# Side-chain changes in a minibinder against a pentapeptide repeat protein

The target is a pentapeptide repeat-containing protein from Cyanobacteriota, and the sequence used here may be a single domain of it. The site consists of a helix near its N-terminus and a neighbouring loop.

Target sequence: MNTKELLSRYMAGQRDFSNLNLMAVNLRNMNLPGINLSGANLTKANLTRTNLTRANLKGAILSGANLTETSFTRANLTNANLSGTNLEMANLSQASLSGATLPDGIDPGQRSKLVQSH

The binder has 65 residues and presents two helices joined by a loop.

Starting binder sequence: NIIWKIIAKKRKDFSKYVYKTLNKRPDDDTDSEEAKTTFKFLYGAQDKMRKEMGKLEKIAKKLDQ

Predicted starting complex, target first:
Amino acid sequence: MNTKELLSRYMAGQRDFSNLNLMAVNLRNMNLPGINLSGANLTKANLTRTNLTRANLKGAILSGANLTETSFTRANLTNANLSGTNLEMANLSQASLSGATLPDGIDPGQRSKLVQSH
Amino acid sequence: NIIWKIIAKKRKDFSKYVYKTLNKRPDDDTDSEEAKTTFKFLYGAQDKMRKEMGKLEKIAKKLDQ
């Protein structure tokens, strides 16, 4: 499934895009709140400035994705693979990261606390 | 019964319209002024579509009662 198909279906009301192969998909600047991408392959996807507020990304593969200015506010990233991403450039406010594979050993709970202490 | 069929057709037709509109542009063009204008137009059309569908859904639910 390509970007045009995904956006056209999403805009028409579809929310379930679980377990799809979306490797290298370009979702830059797209507004996709509440989308279900659980178990989806998003390897090397461009998620720059993508609104994924309240998205379900449980078990999603995001290896190498570009997360610059991505909103994961209230998103479910449980068990997601975030290795090789620029996760620190994303908004993780109230996101669930339990069991997620993080880039470069970054602990999202510890990093969030360290940022607040500064 | 008929309202639910109308709803399904309108969603299908809107999805096709969005796809056709996006297919006139390169897949990687999300930052040009033309791309931004296209996305703004499509999001506006989506909002209008959502409002229309909401009204129809209320009618359809009433008829199911």

All structures and outcomes here are predicted, and none comes from a binding measurement.

In the starting model, the binder's first helix lies along target Lys4, Glu5, Leu7, Ser8, Met11 and Ala12. In the binder's loop, Asp27 forms a salt bridge with target Lys4, and Asp31 forms one with target Arg28. The second helix meets target Leu7, Met11, Met30 and Asn31. Each round alters the best design so far, initially the starting design, and is judged against it.

## The binder's loop and its flanking helices

Round 1 changes phenylalanine 14 to tryptophan and threonine 30 to tyrosine. In the prediction, this variant looks like a worse binder than the starting design. Binder Phe14 rests against target Met11 and Ala12, while binder Thr30 only grazes target Asn26, Arg28 and Asn29. Both replacements add bulk and could crowd the interface, but the variant cannot be placed reliably on the target, and neither change can be blamed alone.

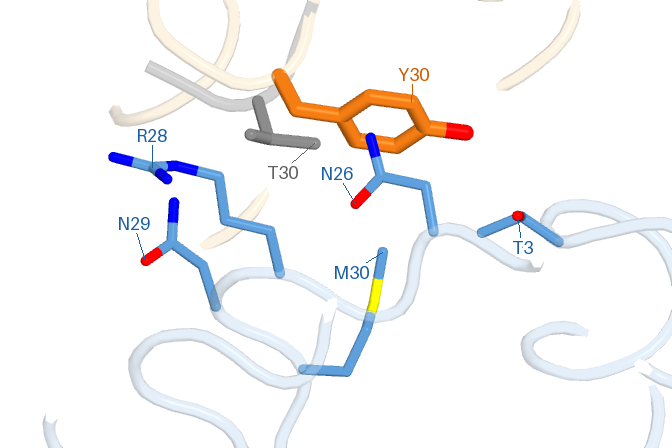
Threonine 30 to tyrosine near target Asn26, Arg28 and Asn29, with the old side chain in gray, the new one in orange and target residues in blue. The close-ups each come from a single predicted structure, whose polar contacts are dashed; the description keeps to bonds found in a majority of the models.

Round 2 changes aspartate 31 to glycine, and the predicted binding outlook is negative. Binder Asp31 lies against target Arg28, pairs with its positive charge and hydrogen-bonds to target Asn29. The variant's position is uncertain, but glycine has no side chain to supply these interactions and may also loosen the loop.

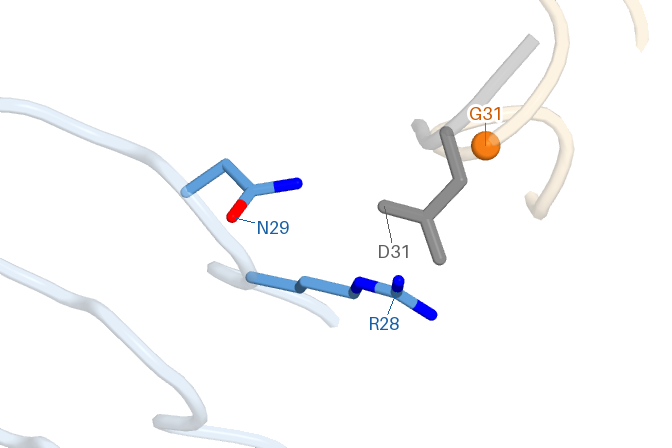
Aspartate 31 to glycine, with target Arg28 and Asn29.

Round 3 changes aspartate 31 to glutamate. The model suggests that this variant binds the target worse. Glutamate keeps the negative charge that suits target Arg28, yet no dependable arrangement emerges. Charge alone seems insufficient, perhaps because the longer side chain puts the carboxylate in a less useful place.

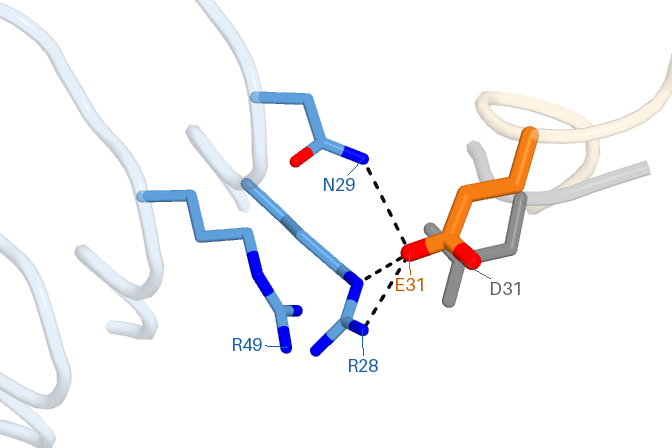
Aspartate 31 to glutamate, with target Arg28, Asn29 and Arg49.

Round 4 changes leucine 42 to tyrosine, and the variant is expected to lose affinity for the target. Binder Leu42, on the second helix, makes a nonpolar contact with target Met11. A large, rigid ring may fit that space poorly, although the modelled complex is too uncertain to show it.

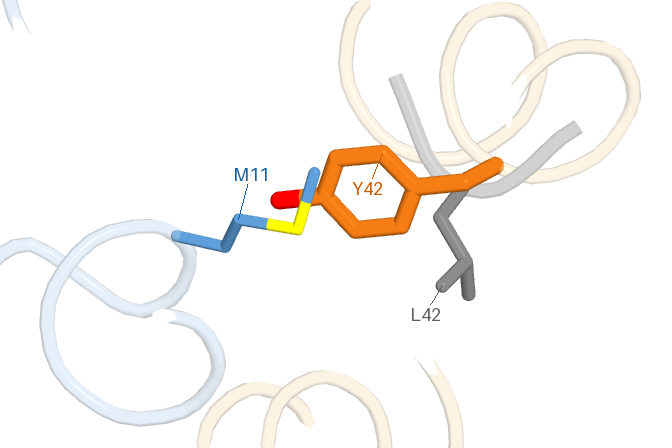
Leucine 42 to tyrosine beside target Met11, with the variant superimposed on the earlier design's pose.

Round 5 changes phenylalanine 39 to tyrosine. As modelled, the variant looks like neither a better nor a worse binder than the best design so far. Binder Phe39 sits against target Leu7 and Met30. Keeping the ring may preserve that packing, but the variant has no well-defined placement, and the change is not kept.

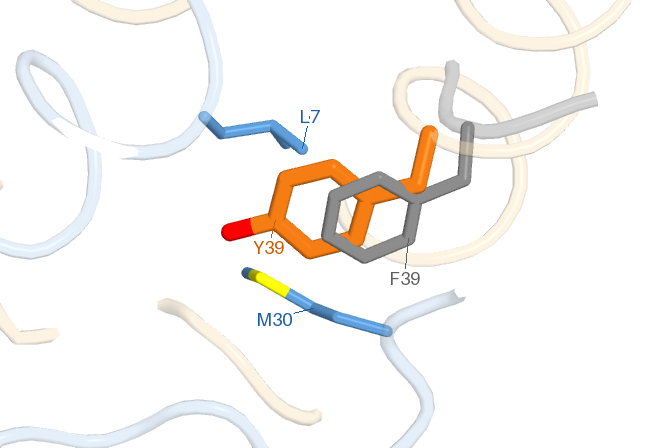
Phenylalanine 39 to tyrosine, with target Leu7 and Met30.

Round 6 changes threonine 30 to glutamate, with a negative computed outlook for binding. Binder Thr30 merely brushes the target loop around Arg28, where an added negative charge might seem welcome. The variant's geometry is unresolved, and the contacts do not explain the loss.

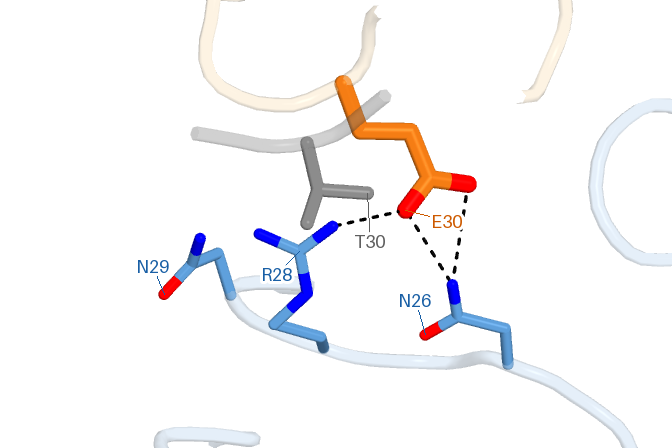
Threonine 30 to glutamate, with target Asn26, Arg28 and Asn29.

Round 7 changes tyrosine 19 to histidine and leucine 42 to isoleucine. The variant is predicted to bind the target worse. Binder Tyr19 leans on target Lys4 and Glu5, and binder Leu42 on target Met11. Histidine offers less nonpolar surface, while isoleucine branches closer to the backbone than leucine does. Either could weaken packing, but the changes come together and yield no trustworthy structure.

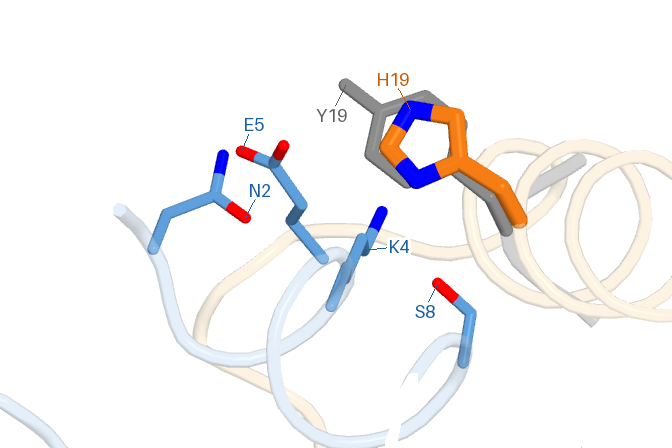
Tyrosine 19 to histidine, with target Lys4, Glu5 and Ser8.

Round 8 changes tyrosine 43 to phenylalanine, which is expected to cost affinity. Binder Tyr43 contacts target Met11 and Asn31 and hydrogen-bonds to the Asn31 backbone. Since only the hydroxyl is removed, losing that bond is the likely cause, though the variant's own contacts cannot be established.

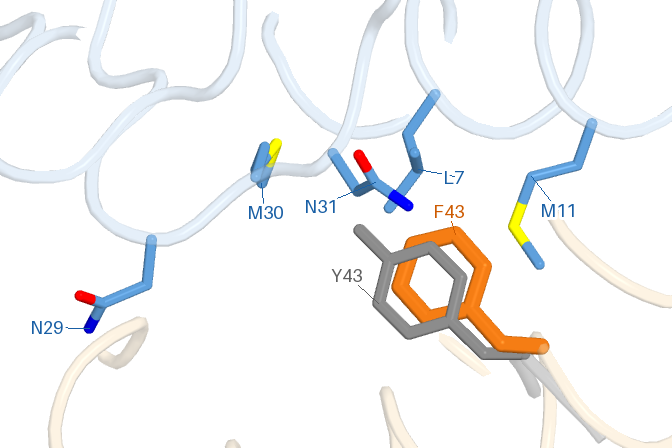
Tyrosine 43 to phenylalanine, with target Met11, Met30 and Asn31.

## The C-terminal stretches of the binder's helices

Round 9 changes leucine 63 to glutamate. The computed variant looks about as good a binder as the best design so far. Binder position 63 lies near the end of the second helix, and neither residue there makes lasting contact with the target, which fits the neutral result. Leucine is retained.

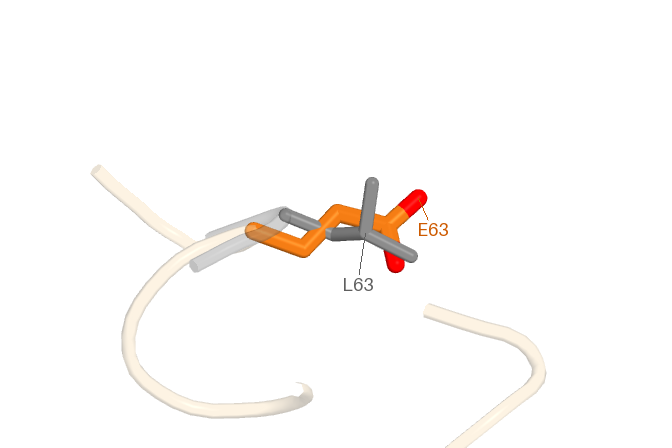
Leucine 63 to glutamate, with no target residue near enough to be drawn.

Round 10 changes leucine 22 to aspartate and aspartate 28 to threonine. The predicted binding outlook is unfavourable. Binder Leu22 packs against target Lys4 and Leu7, and its backbone hydrogen-bonds to Lys4, whereas binder Asp28 has no regular partner on the target. Putting a charge beside nonpolar target Leu7 is a plausible cause. The variant has no clear binding position, however, and the loop change could also contribute.

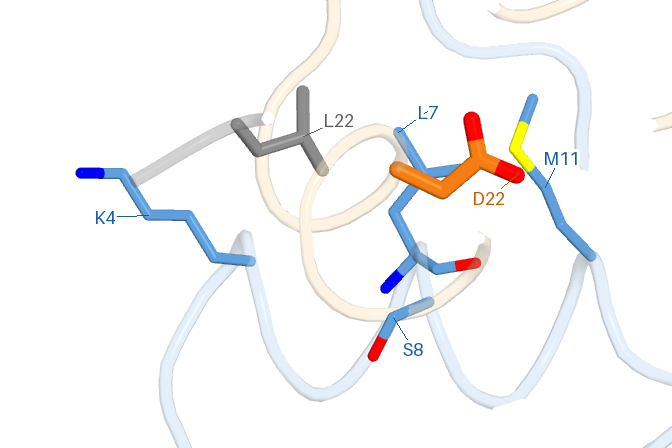
Leucine 22 to aspartate near target Lys4, Leu7, Ser8 and Met11, with the variant overlaid on the earlier design's pose.

Round 11 changes methionine 49 to phenylalanine. According to the prediction, this variant binds the target far better. Binder Met49 makes no consistent contact, but Phe49 reaches from the second helix to target Ala12. Alanine's small side chain leaves room for a broad neighbour, and the ring probably extends the nonpolar patch that binder Phe14 already covers. The variant replaces the starting design as the best design so far.

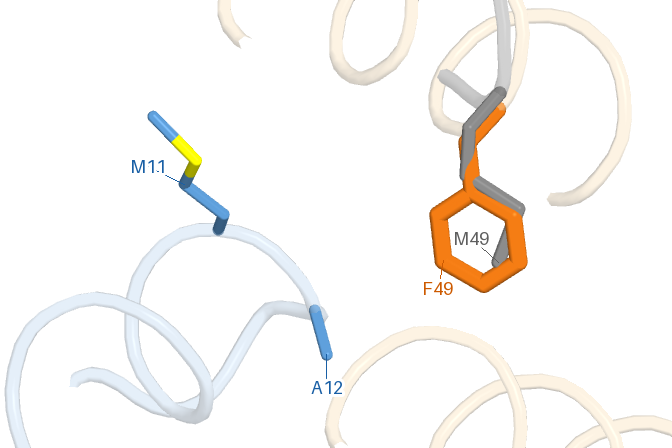
Methionine 49 to phenylalanine, with target Met11 and Ala12.

## The start of the target helix and the adjacent loop

Round 12 changes tyrosine 19 to aspartate and aspartate 31 to glutamate. The variant is expected to suffer a large loss of affinity. It cannot be positioned with confidence, so any explanation rests on the old contacts. Binder Asp19 would give up the ring's packing against target Lys4 and Glu5 and could be repelled by Glu5. Binder Glu31, at the position facing target Arg28, is already unfavourable alone in round 3, so both changes may contribute.

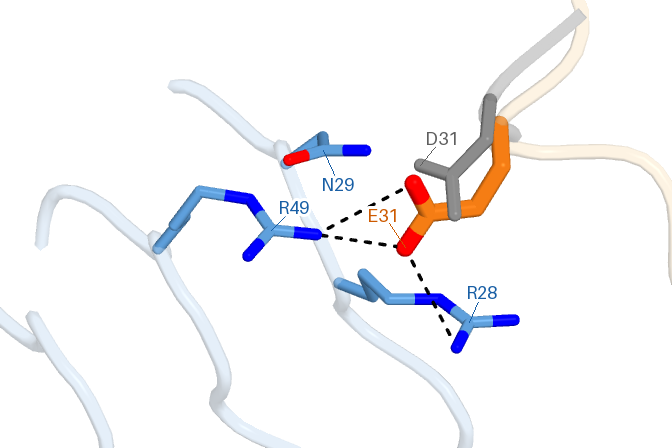
Aspartate 31 to glutamate, shown beside target Arg28, Asn29 and Arg49.

Round 13 changes tyrosine 19 to leucine. In the model, this variant looks like a better binder than the best design so far. Binder Tyr19 touches target Lys4 and Glu5, while Leu19 keeps only the Lys4 contact, so added contacts do not explain the gain. Leucine favours helices and may fit the hydrocarbon part of the lysine more neatly. Leu19 is carried forward with Phe49.

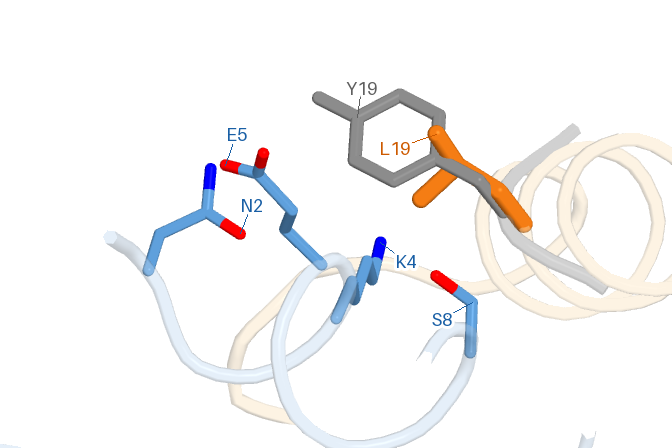
Tyrosine 19 to leucine, with target Lys4, Glu5 and Ser8.

Round 14 changes phenylalanine 39 to methionine, and the computed binding outlook is positive. Binder Met39 retains the contact with target Leu7 and gives up the one with target Met30. Elsewhere, binder Leu19 now reaches target Glu5. A flexible nonpolar chain may let the binder settle against the target helix better than either aromatic residue does. Met39 is kept.

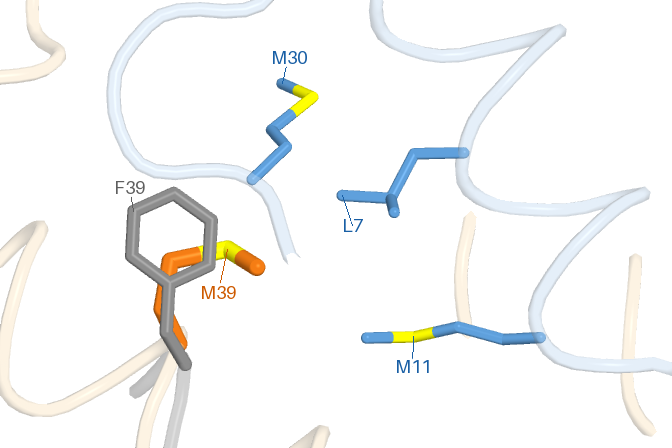
Phenylalanine 39 to methionine, with target Leu7, Met11 and Met30.

## The patch around target Met11 and its margins

Round 15 changes aspartate 31 to tryptophan and glutamine 46 to glycine. The variant is predicted to bind the target worse. Binder Trp31 loses the packing and salt bridge with target Arg28 and only skims target Asn29. Binder Gly46 scarcely reaches target Met11, against which Gln46 packs, and glycine may also destabilise the helix. Binder Arg11 and Ser15 lose their hydrogen bonds to the backbones of target Ala12 and Ser8, respectively, and binder Arg50 comes close to the similarly charged target Arg15. The effects of the two changes cannot be separated, and neither is kept.

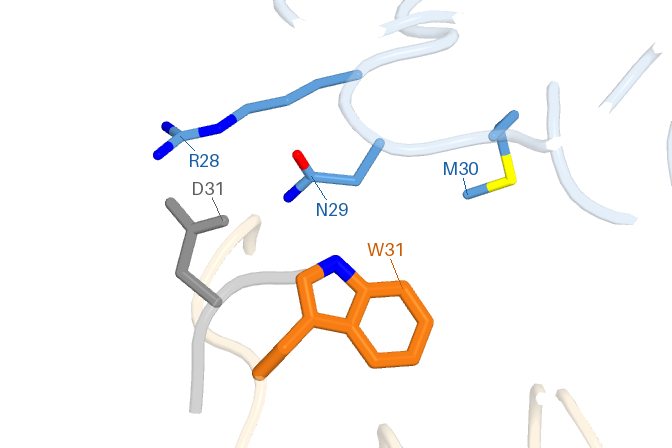
Aspartate 31 to tryptophan, with target Arg28, Asn29 and Met30.

Round 16 changes phenylalanine 14 to lysine, and the variant is expected to lose affinity. Binder Lys14 still touches target Ala12 but no longer covers target Met11. Binder Ser15 also loses its hydrogen bond to the target Ser8 backbone, and binder Leu19 parts from target Glu5. A slender, charged chain appears to be a poor substitute for a ring on this nonpolar surface, so Phe14 stays.

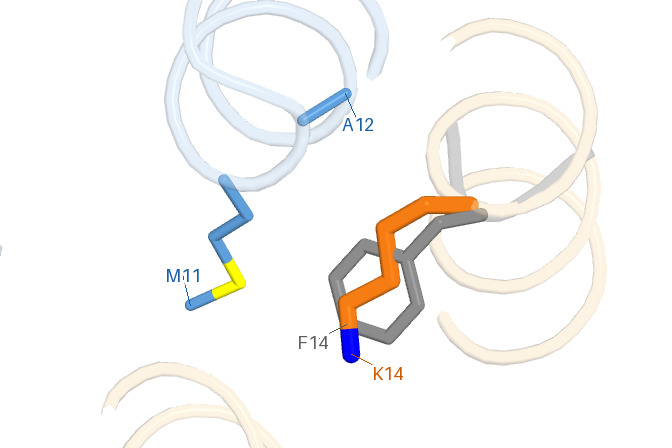
Phenylalanine 14 to lysine, with target Met11 and Ala12.

Round 17 changes valine 18 to threonine. The modelled variant looks like a worse binder than the best design so far. Binder Val18 lies against target Ser8 and Met11, whereas Thr18 contacts only Ser8. The side chains are similar in shape, so exchanging a methyl for a hydroxyl probably costs hydrophobic packing against the methionine. Val18 stays.

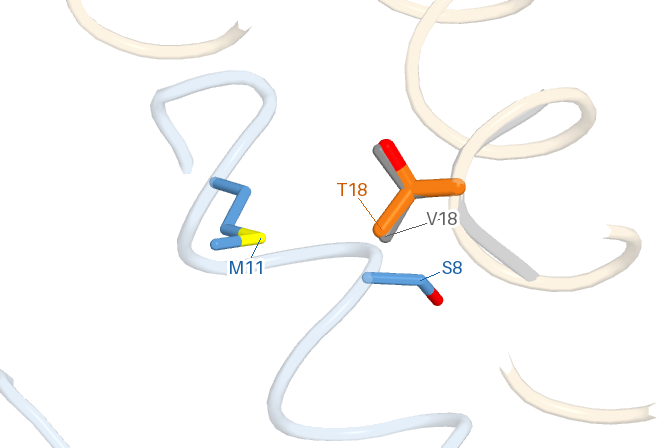
Valine 18 to threonine, with target Ser8 and Met11.

Round 18 changes methionine 39 to arginine, and the predicted binding outlook is strongly negative. Binder Arg39 rests on target Met30 and abandons target Leu7. Phenylalanine and methionine both reach Leu7, and tyrosine, which is tolerated, is also uncharged. The loss therefore probably reflects a charge placed where nonpolar packing is needed. Met39 remains.

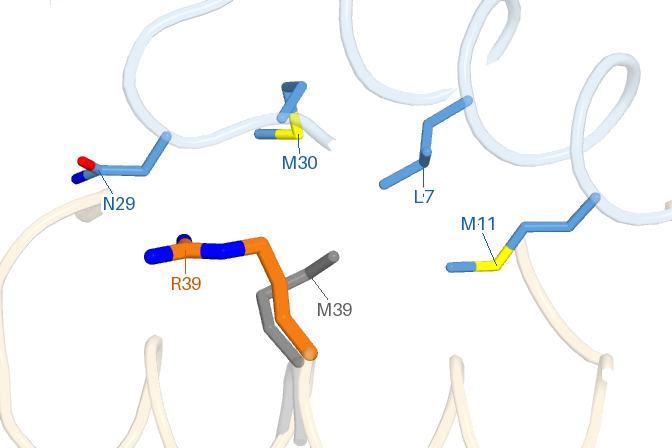
Methionine 39 to arginine, with target Leu7, Met11, Asn29 and Met30.

Round 19 changes glutamine 46 to serine and arginine 50 to asparagine. The computation indicates that this variant binds the target better. Binder Ser46 keeps the packing against target Met11 and adds a hydrogen bond to its backbone. Binder Asn50 also bonds to that backbone, where Arg50 has no stable contact. Short polar side chains seem to suit this end of the target helix, and unlike glycine at position 46, serine offers a hydroxyl. Neither change is tested alone, and both are carried forward.

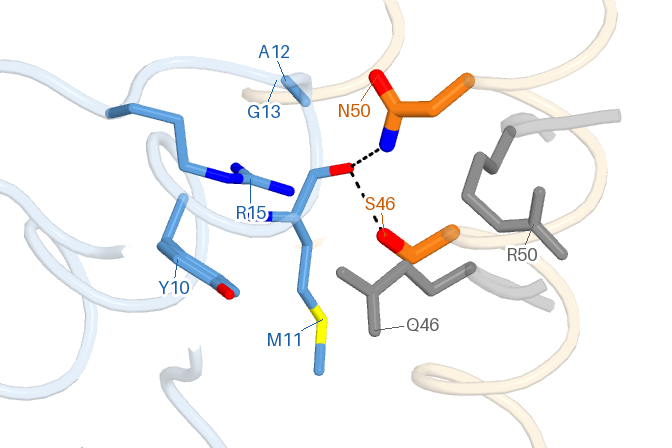
Glutamine 46 to serine and arginine 50 to asparagine, with target Tyr10, Met11, Ala12, Gly13 and Arg15.

## The interface as a whole

The best design overall is the round 19 variant, which is predicted to bind far better than the starting design and has a confidently modelled interface. It differs from the start in carrying Leu19, Met39, Ser46, Phe49 and Asn50.

Final binder sequence: NIIWKIIAKKRKDFSKYVLKTLNKRPDDDTDSEEAKTTMKFLYGASDKFNKEMGKLEKIAKKLDQ

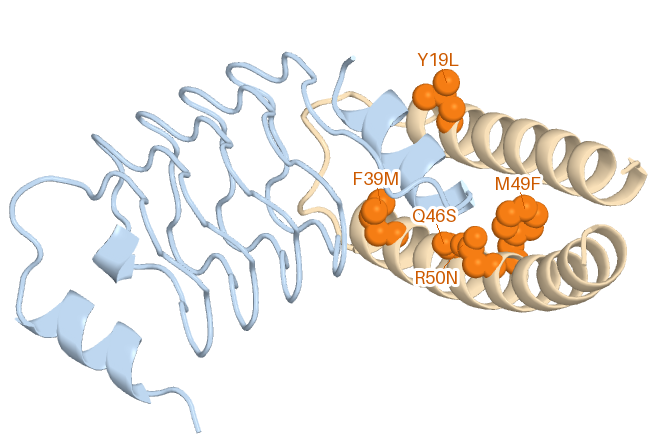
The final complex, with the target in pale blue, the binder in pale orange and the side chains that differ from the start as orange spheres.

The predictions favour a binder that covers target Leu7, Met11 and Ala12 with nonpolar side chains. Binder Phe14, Val18, Leu22, Met39, Leu42 and Tyr43 supply that surface together with Phe49, the source of the largest single predicted gain. Methionine is preferred to an aromatic ring at binder position 39, and leucine to tyrosine at position 19, beside target Lys4.

Around this core, the predictions favour well-placed polar groups. Binder Asp31 pairs with target Arg28, and the hydroxyl of binder Tyr43 reaches the target Asn31 backbone. Binder Ser46 and Asn50, supported only as a pair, bond to the target Met11 backbone. Binder Arg11, Ser15, Arg25 and Asp27 add polar contacts with the target helix, though no round tests them.

The changes to avoid are a positive charge at binder position 14 or 39, a hydroxyl at 18, a bulky ring at 42, glutamate at 30, removal of the hydroxyl at 43, and removal or lengthening of the aspartate side chain at 31.